# Fitting a nanobody to a cytidine deaminase

The surface this nanobody covers on the cytidine deaminase from Tissierellia is made of loops, strand residues and parts of helices. It mixes aromatic and aliphatic side chains with acidic groups and exposed backbone. All structures and binding outcomes here come from computer prediction, and none is measured.

Target sequence: MKKLVVAAIDARKNSYAPISGFKVGAAILADTGEIFSGVNVEITSFSPTICAERNAIFSMFTTGERNYSAIAVCGSSPDTFPCGVCRQVIYETSPECEVLIVNSLSDIESYRIQDLLPHGFRLEE

Starting nanobody: DVQLQASGGGSVQAGGSLRLSCVASQNGIFNFLAGWYRQVPGSQRERVALIVVERIIYAGSVEGRFTISRDNAKNSIYLQMNNLKPEDSAVYYCRAQLNLGYWGQGTQVTVSS

Computed backbone of the complex, before any changes:
Amino acid sequence: MKKLVVAAIDARKNSYAPISGFKVGAAILADTGEIFSGVNVEITSFSPTICAERNAIFSMFTTGERNYSAIAVCGSSPDTFPCGVCRQVIYETSPECEVLIVNSLSDIESYRIQDLLPHGFRLEE
Amino acid sequence: DVQLQASGGGSVQAGGSLRLSCVASQNGIFNFLAGWYRQVPGSQRERVALIVVERIIYAGSVEGRFTISRDNAKNSIYLQMNNLKPEDSAVYYCRAQLNLGYWGQGTQVTVSS
């Protein structure tokens, strides 16, 4: 857990957000124990922008690994949660995933991904 | 554009009560994350009360005195502040998150001894 949180904090330093300035770092813990980091990459047309969470998950997929158990997210604002698109991706690829909302090494809130989906928004129900 | 409009601040003597309101310009803005934060000059914003889906979190310094609530029919959240102390004086900001985070403009709360 501590290594995962540190990885998300460190990744945020490399965020590319030239328009909004809103920097996010994310890190996932693969079932193999390997950590994959990601950062948000903001594009001026916005539609091609990629979130840190998806960046990390896709980096893992590129290696051929498919299973992860936790994701840490560290944003520039307090209590930064994954966006709706990223919440759906996490749920589909790791439905029991633990989501760590990181404000600092001493301020971390833990959620299960299914608890972050609004009650009236469910796929495959 | 999503806009959050906070209101209800003012001056009150210690021990008094205030109720803050925050109205969103669009439906569903408070469905995922809704909360109140506060800031005194020279300090970082601090969490006061937060709703994440249905889970409610309070800062320890306000627990038992403040109550956050959400009324989805009115696109609003509220903060009932009871037994106010001078230490509660701050600008209070409402917040929401769906894909992006949104902040209200703030409302001043001043508690005198």
């Amino acid at each position: 857990m501590k290594k995962l949180v540190v990885a998300a904090i460190d990744a945020r330093k490399n965020s590319y957000a030239p328009i909004s300035g809103f920097k996010v770092g994310a890190a996932i813990l693969a079932d193999t124990g390997e950590i994959f980091s990601g950062v948000n990459v903001e594009i001026t047309s916005f539609s091609p922008t990629i979130c840190a969470e998806r960046n990390a998950i896709f980096s893992m997929f590129t290696t051929g690994e498919r299973n992860y158990s936790a994701i840490a997210v560290c944003g520039s604002s307090p209590d930064t949660f994954p966006c709706g698109v990223c919440r759906q991706v996490i749920y589909e690829t790791s439905p029991e995933c633990e989501v760590l909302i990181v404000n600092s090494l001493s301020d971390i809130e833990s959620y299960r991904i299914q608890d972050l989906l609004p009650h009236g928004f469910r796929l495959e129900e | 554009d999503v806009q959050l409009q906070a209101s209800g601040g003012g001056s009150v003597q210690a021990g008094g009560s205030l109720r803050l309101s925050c109205v969103a310009s669009q439906n569903g803005i408070f469905n995922f994350l809704a909360g109140w934060y506060r800031q005194v000059p020279g300090s970082q914003r601090e969490r006061v009360a937060l709703i994440v889906v249905e889970r409610i979190i309070y800062a320890g310094s306000v627990e038992g005195r403040f109550t956050i609530s959400r009324d989805n029919a009115k696109n609003s959240i509220y903060l009932q502040m009871n037994n106010l102390k001078p230490e509660d004086s701050a600008v209070y900001y409402c917040r929401a998150q769906l894909n992006l985070g949104y902040w209200g403009q703030g409302t001043q709360v001043t508690v005198s001894s």

Numbering is sequential along each chain and follows no antibody scheme. Every replacement is made in the binder, whose antigen-binding loops are CDR1, CDR2 and CDR3. Each variant is built on the running best, initially the starting nanobody, and compared with it.

## The hydrophobic patch and its rim

Problem: Evaluate F32W with V52K: is the predicted binder better, worse or equivalent?

Solution: Far worse. Binder F32 in CDR1 lies against target F81, R87 and L116, while V52 in CDR2 meets target F81 and Y111. The variant has no reliable pose. A larger ring may crowd this patch, or lysine may bury a charge, but the pair cannot be separated.

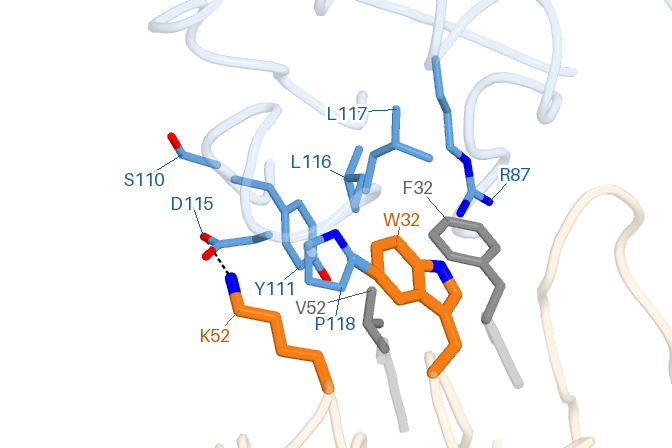
F32W and V52K near target R87, Y111 and L116, with old side chains gray, new ones orange and target residues blue. Only one of the repeated predictions is pictured each time, with dashes for its possible hydrogen bonds; only those that persist from model to model count as bonds in the text.

Problem: Is V53F with R55L a predicted improvement or regression?

Solution: A large regression. In CDR2, V53 touches target L116, and R55 rests on target Y111 while hydrogen-bonding to the backbone of S110. Leucine cannot make that bond and phenylalanine needs more room, so either might explain why no dependable complex emerges.

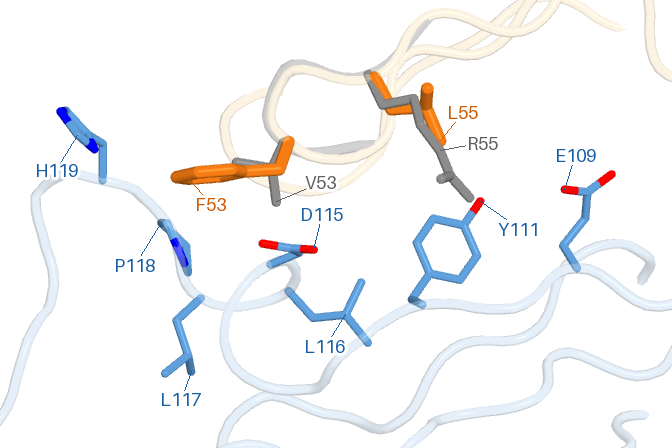
V53F and R55L, laid onto the earlier design's pose, near target E109, Y111 and L116.

Problem: Would ordering F32M with L50A be expected to give me a better binder?

Solution: No, a worse one. Methionine removes the ring that meets target F81, R87 and L116, and alanine shortens the CDR2 side chain lying against target D79. Both plausibly reduce contact, though the new pose is too uncertain to tell.

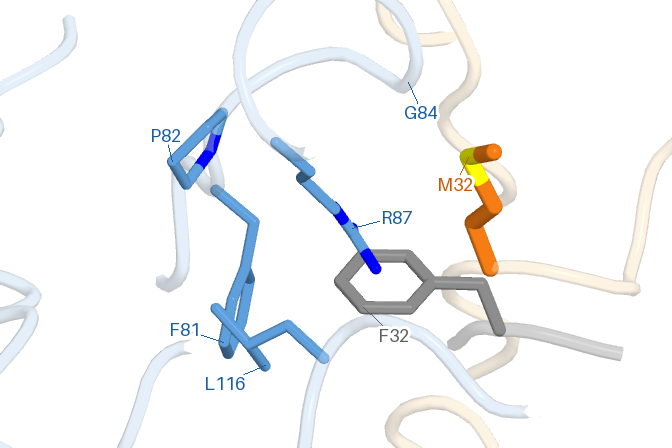
F32M beside target F81, R87 and L116.

Problem: Is L50A with R95T bad news for predicted binding?

Solution: Yes, it suffers badly. R95 in CDR3 hydrogen-bonds to the backbone of target P78 and D79, and L50 also touches D79. Shortening both may leave that loop poorly supported, and the variant finds no convincing placement.

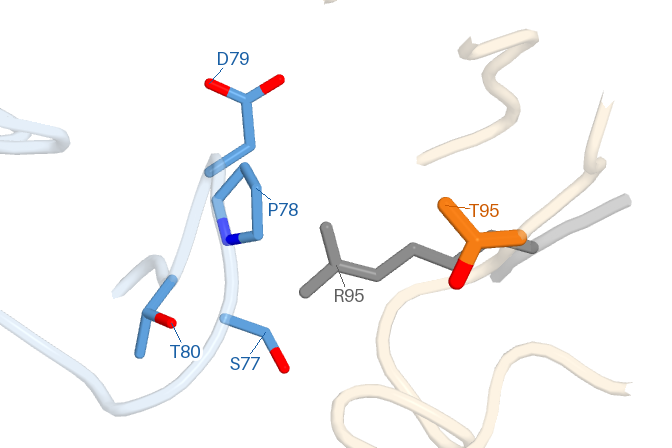
R95T beside target S77, P78, D79 and T80.

Problem: Up, down or flat: predicted binding after V52P with N99F?

Solution: Sharply down, with no trustworthy pose. Proline could distort CDR2 where V52 meets target F81 and Y111. Phenylalanine replaces the CDR3 asparagine that hydrogen-bonds to the backbone of target G84. Either replacement could be responsible.

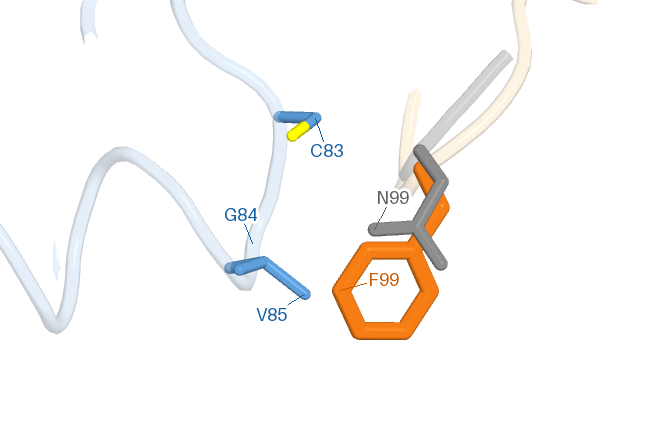
N99F, laid onto the earlier design's pose, near target C83, G84 and V85.

## The CDR3 edge and the loops around D79

Problem: Rank L100R against the running best: which is predicted to bind more strongly?

Solution: Neither; they look about equivalent. L100 in CDR3 has no consistent partner, whereas arginine reaches target F22. Meanwhile, binder N99 loses its hydrogen bond to target G84, so gain and loss may cancel. The starting design remains the running best.

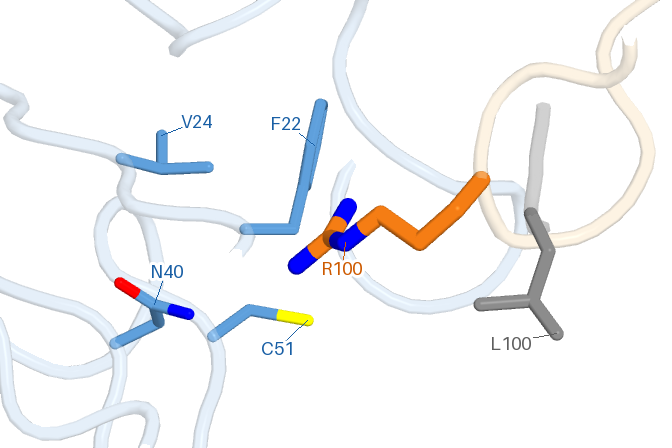
L100R near target F22, V24, N40 and C51.

Problem: Evaluate F32M with L50D: is the predicted binder better, worse or equivalent?

Solution: Far worse, and its placement is unreliable. The ring at binder position 32 is again removed, and aspartate now replaces the leucine next to target D79. This pair fares worse than F32M with L50A, which suggests repulsion between the two acids.

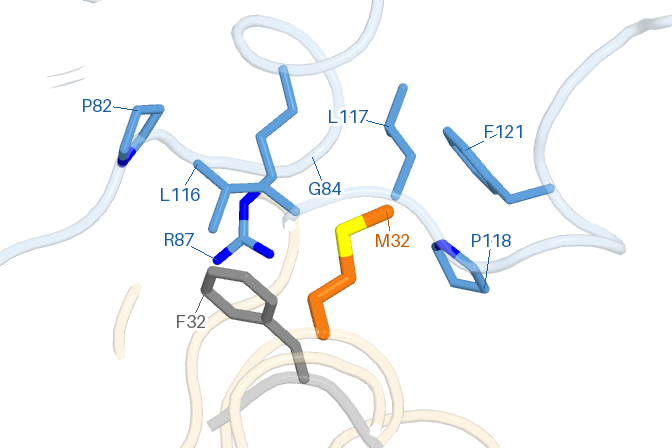
F32M near target P82, R87, L116 and P118.

Problem: Is I57L with G101I a predicted improvement or regression?

Solution: An improvement, and both replacements are carried forward. Position 57 in CDR2 only grazes target E109 and Y111 with either side chain. In CDR3, G101 has no stable contact, but isoleucine settles against target F22. That hydrophobic contact is a plausible source of the gain, though it is not isolated. Binder N99 loses its bond to target G84, which therefore seems dispensable.

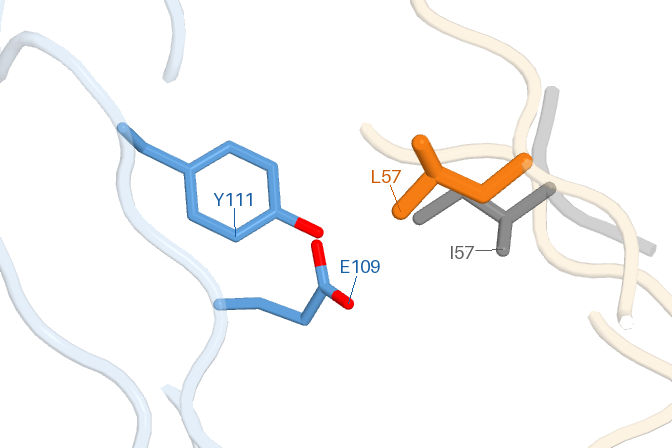
I57L beside target E109 and Y111.

Problem: Would ordering L33R be expected to give me a better binder?

Solution: No, a far worse one. L33 in CDR1 sits against the ring of target F81, and with arginine there the complex cannot be placed with confidence. The long, charged side chain probably fits poorly in this nonpolar spot.

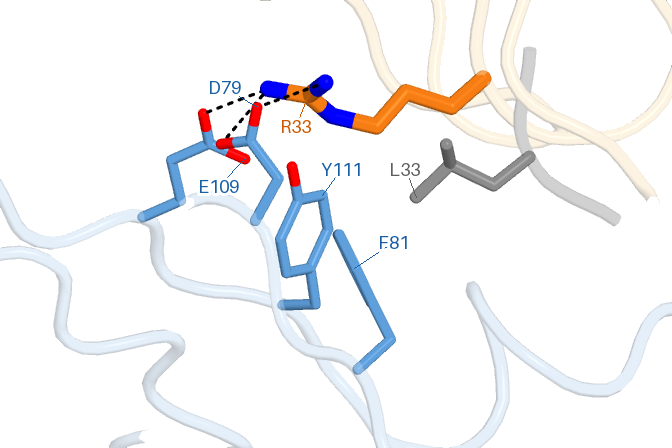
L33R near target D79, F81, E109 and Y111.

Problem: Is R95E with I101W bad news for predicted binding?

Solution: Yes, it falls steeply, and no credible pose remains. Glutamate cannot donate R95's hydrogen bonds to the backbone of target P78 and D79, and it brings negative charge toward an acidic loop. Tryptophan may also be too bulky where I101 meets target F22.

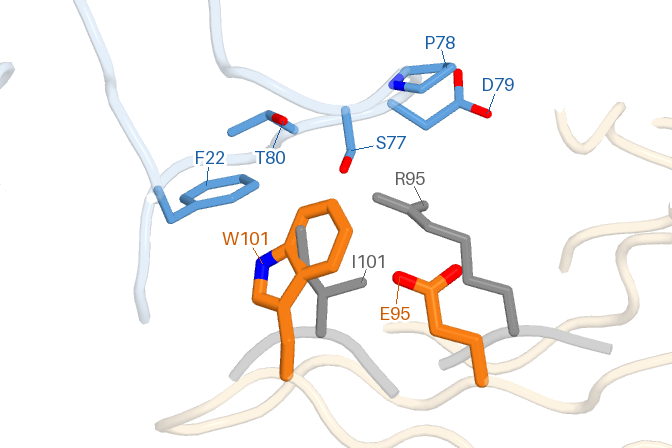
I101W and R95E near target F22, S77, P78 and D79.

Problem: Up, down or flat: predicted binding after R95Y with N99Y?

Solution: Far down. By now N99 only brushes target G84, while R95 still bonds to the backbone of target P78 and D79. Two large rings in CDR3 may crowd these loops, but the pose is too doubtful to confirm it.

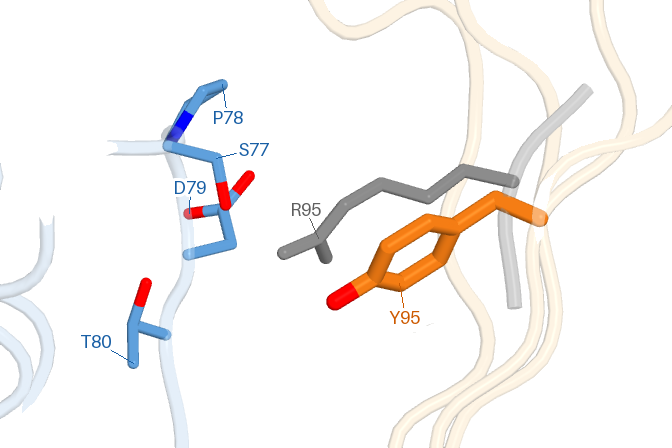
R95Y beside target S77, P78, D79 and T80.

## The acidic residues and their neighbours

Problem: Rank L50N against the running best: which is predicted to bind more strongly?

Solution: The variant appears stronger and becomes the running best. Leucine merely rests against target D79, whereas asparagine hydrogen-bonds to it. A neutral donor of similar size probably suits the carboxylate better. Alanine offers no such donor and aspartate carries the same charge as its neighbour, consistent with the earlier paired losses.

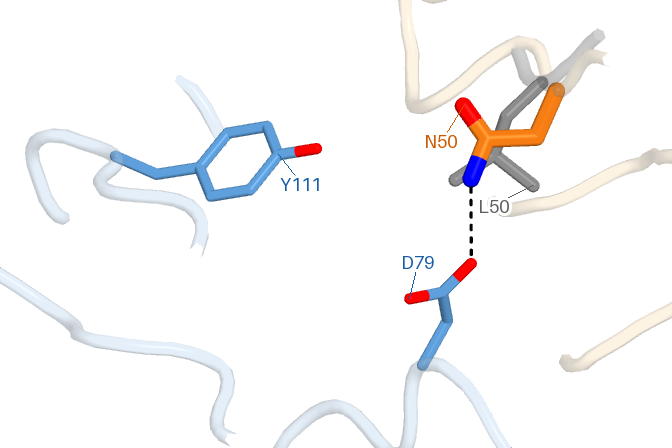
L50N near target D79 and Y111.

Problem: Evaluate R55L with R95I: is the predicted binder better, worse or equivalent?

Solution: Far worse, without a dependable pose. In the running best, R55 forms a salt bridge with target E109 besides its contacts with S110 and Y111. R95 hydrogen-bonds to target S77 and the backbone of P78 and D79. Two nonpolar side chains can supply none of these polar links.

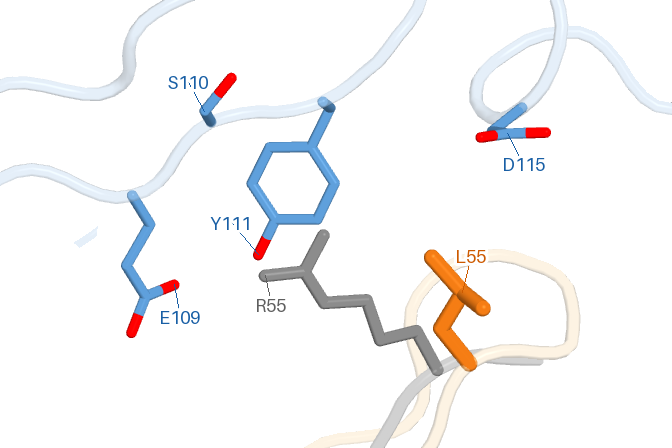
R55L beside target E109, S110, Y111 and D115.

Problem: Is L57I with I101T a predicted improvement or regression?

Solution: A regression. L57 now lies firmly against target E109, but isoleucine only skims E109 and Y111. Threonine likewise trades I101's close contact with target F22 for faint ones with F22 and S77. Binder framework R47 also loses its salt bridge to target D107, and R95 its bond to target S77. Looser packing at both sites may contribute.

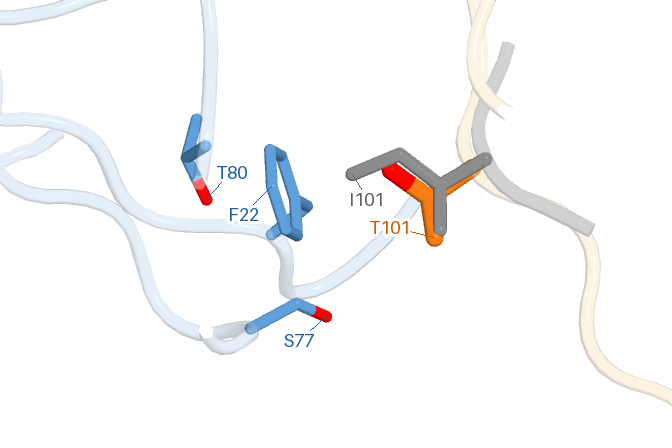
I101T near target F22, S77 and T80.

## Around target F81 and the adjoining loop

Problem: Would ordering F32Y be expected to give me a better binder?

Solution: No, a far worse one. Tyrosine keeps contact with target F81 and R87 and adds hydrogen bonds to R87 and the backbone of P82, but it loses L116. Binder L57 shifts from target E109 to Y111. The contacts do not readily explain so large a drop; perhaps the hydroxyl is costly to accommodate.

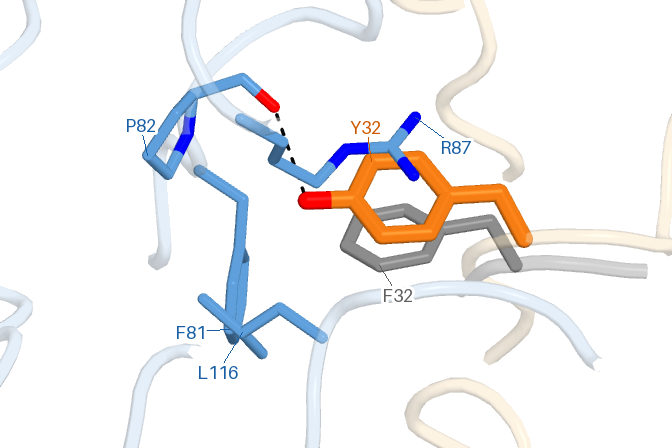
F32Y among target F81, P82, R87 and L116.

Problem: Is L33I bad news for predicted binding?

Solution: Yes, it suffers. Isoleucine still touches target F81, but binder R55 loses its bond to the backbone of target S110, and L57 loses its close contact with target E109. Branching nearer the backbone may nudge the neighbouring CDR2 out of position.

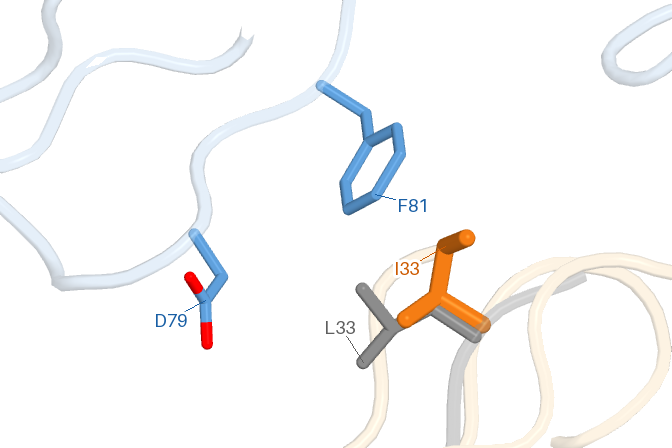
L33I beside target D79 and F81.

Problem: Up, down or flat: predicted binding after R55L with R95W?

Solution: Steeply down, and the pose is uncertain. Leucine again gives up R55's polar links to target E109 and S110, while tryptophan puts a bulky ring where R95 meets target S77, P78 and D79. Every variant with R55L has fared badly, though always alongside another replacement.

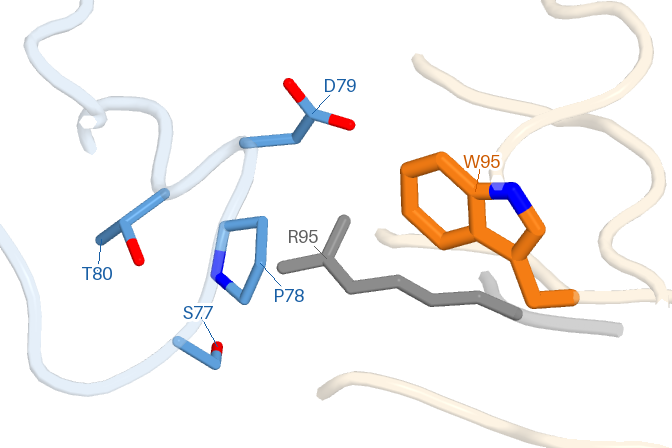
R95W beside target S77, P78, D79 and T80.

Problem: Rank R95Q with L100G against the running best: which is predicted to bind more strongly?

Solution: The variant appears stronger, and both replacements are kept. Glutamine gives up R95's hydrogen bonds and only lightly touches target S77 and P78, while binder Q97 in CDR3 gains a bond to the backbone of target D79. Position 100 has no lasting contact before or after. Glycine might let CDR3 relax, or glutamine might leave room for Q97. Either way, losing R95's bonds cannot alone explain the earlier losses.

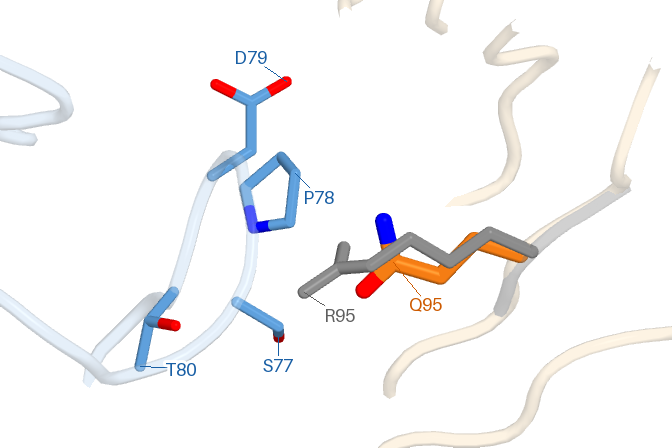
R95Q beside target S77, P78, D79 and T80.

Problem: Evaluate F32Y on this running best: is the predicted binder better, worse or equivalent?

Solution: Far worse. This time tyrosine retains all of phenylalanine's partners, target F81, R87 and L116, so the contacts leave the drop unexplained. Losing L116 cannot account for both F32Y results, whereas a poorly tolerated hydroxyl could.

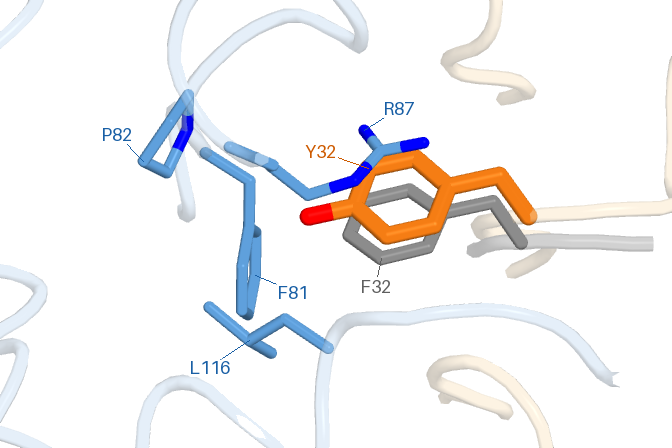
F32Y near target F81, P82, R87 and L116.

## What this target wants from a binder

The overall best design carries L50N, I57L, R95Q, L100G and G101I. It is predicted to bind far better than the starting nanobody, and its modelled interface is moderately confident.

Final nanobody: DVQLQASGGGSVQAGGSLRLSCVASQNGIFNFLAGWYRQVPGSQRERVANIVVERILYAGSVEGRFTISRDNAKNSIYLQMNNLKPEDSAVYYCQAQLNGIYWGQGTQVTVSS

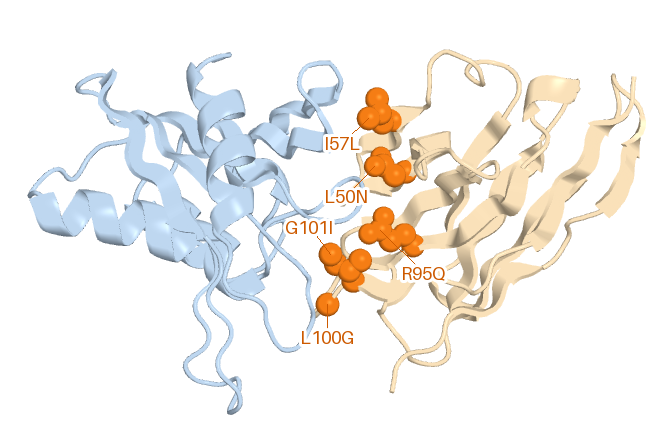
The whole final complex, with the target pale blue, the binder pale orange and side chains that differ from the start as orange spheres.

The predictions favor a closely fitted nonpolar centre. Binder F32, L33 and V52 gather around target F81, and V53 meets target L116 and P118. Phenylalanine at 32 and leucine at 33 have the clearest support, since even the conservative F32Y and L33I lose ground on their own.

Around that centre, they favor hydrogen-bond donors and positive charge facing the target's acids. Binder N50 and framework Y37 bond to target D79, and Q97 bonds to the backbone of target D79 and F81. Binder R47 pairs with target D79, D107 and E109, and R55 with E109. Y37, R47 and Q97 are never varied, so their importance is inferred from contacts alone.

At the edges, the favored design has aliphatic side chains, L57 against target E109 and I101 against target F22, while framework W103 covers target P78. Neutral glutamine at 95 with glycine at 100 is favored as a pair.

The predictions argue against a hydroxyl at binder position 32, and against arginine or isoleucine at 33. On weaker evidence from paired replacements, they also discourage acids facing target D79, large rings at 95 and the removal of R55. Extra hydrogen bonds are no guarantee of better predicted binding, and the fit of each side chain appears to matter at least as much.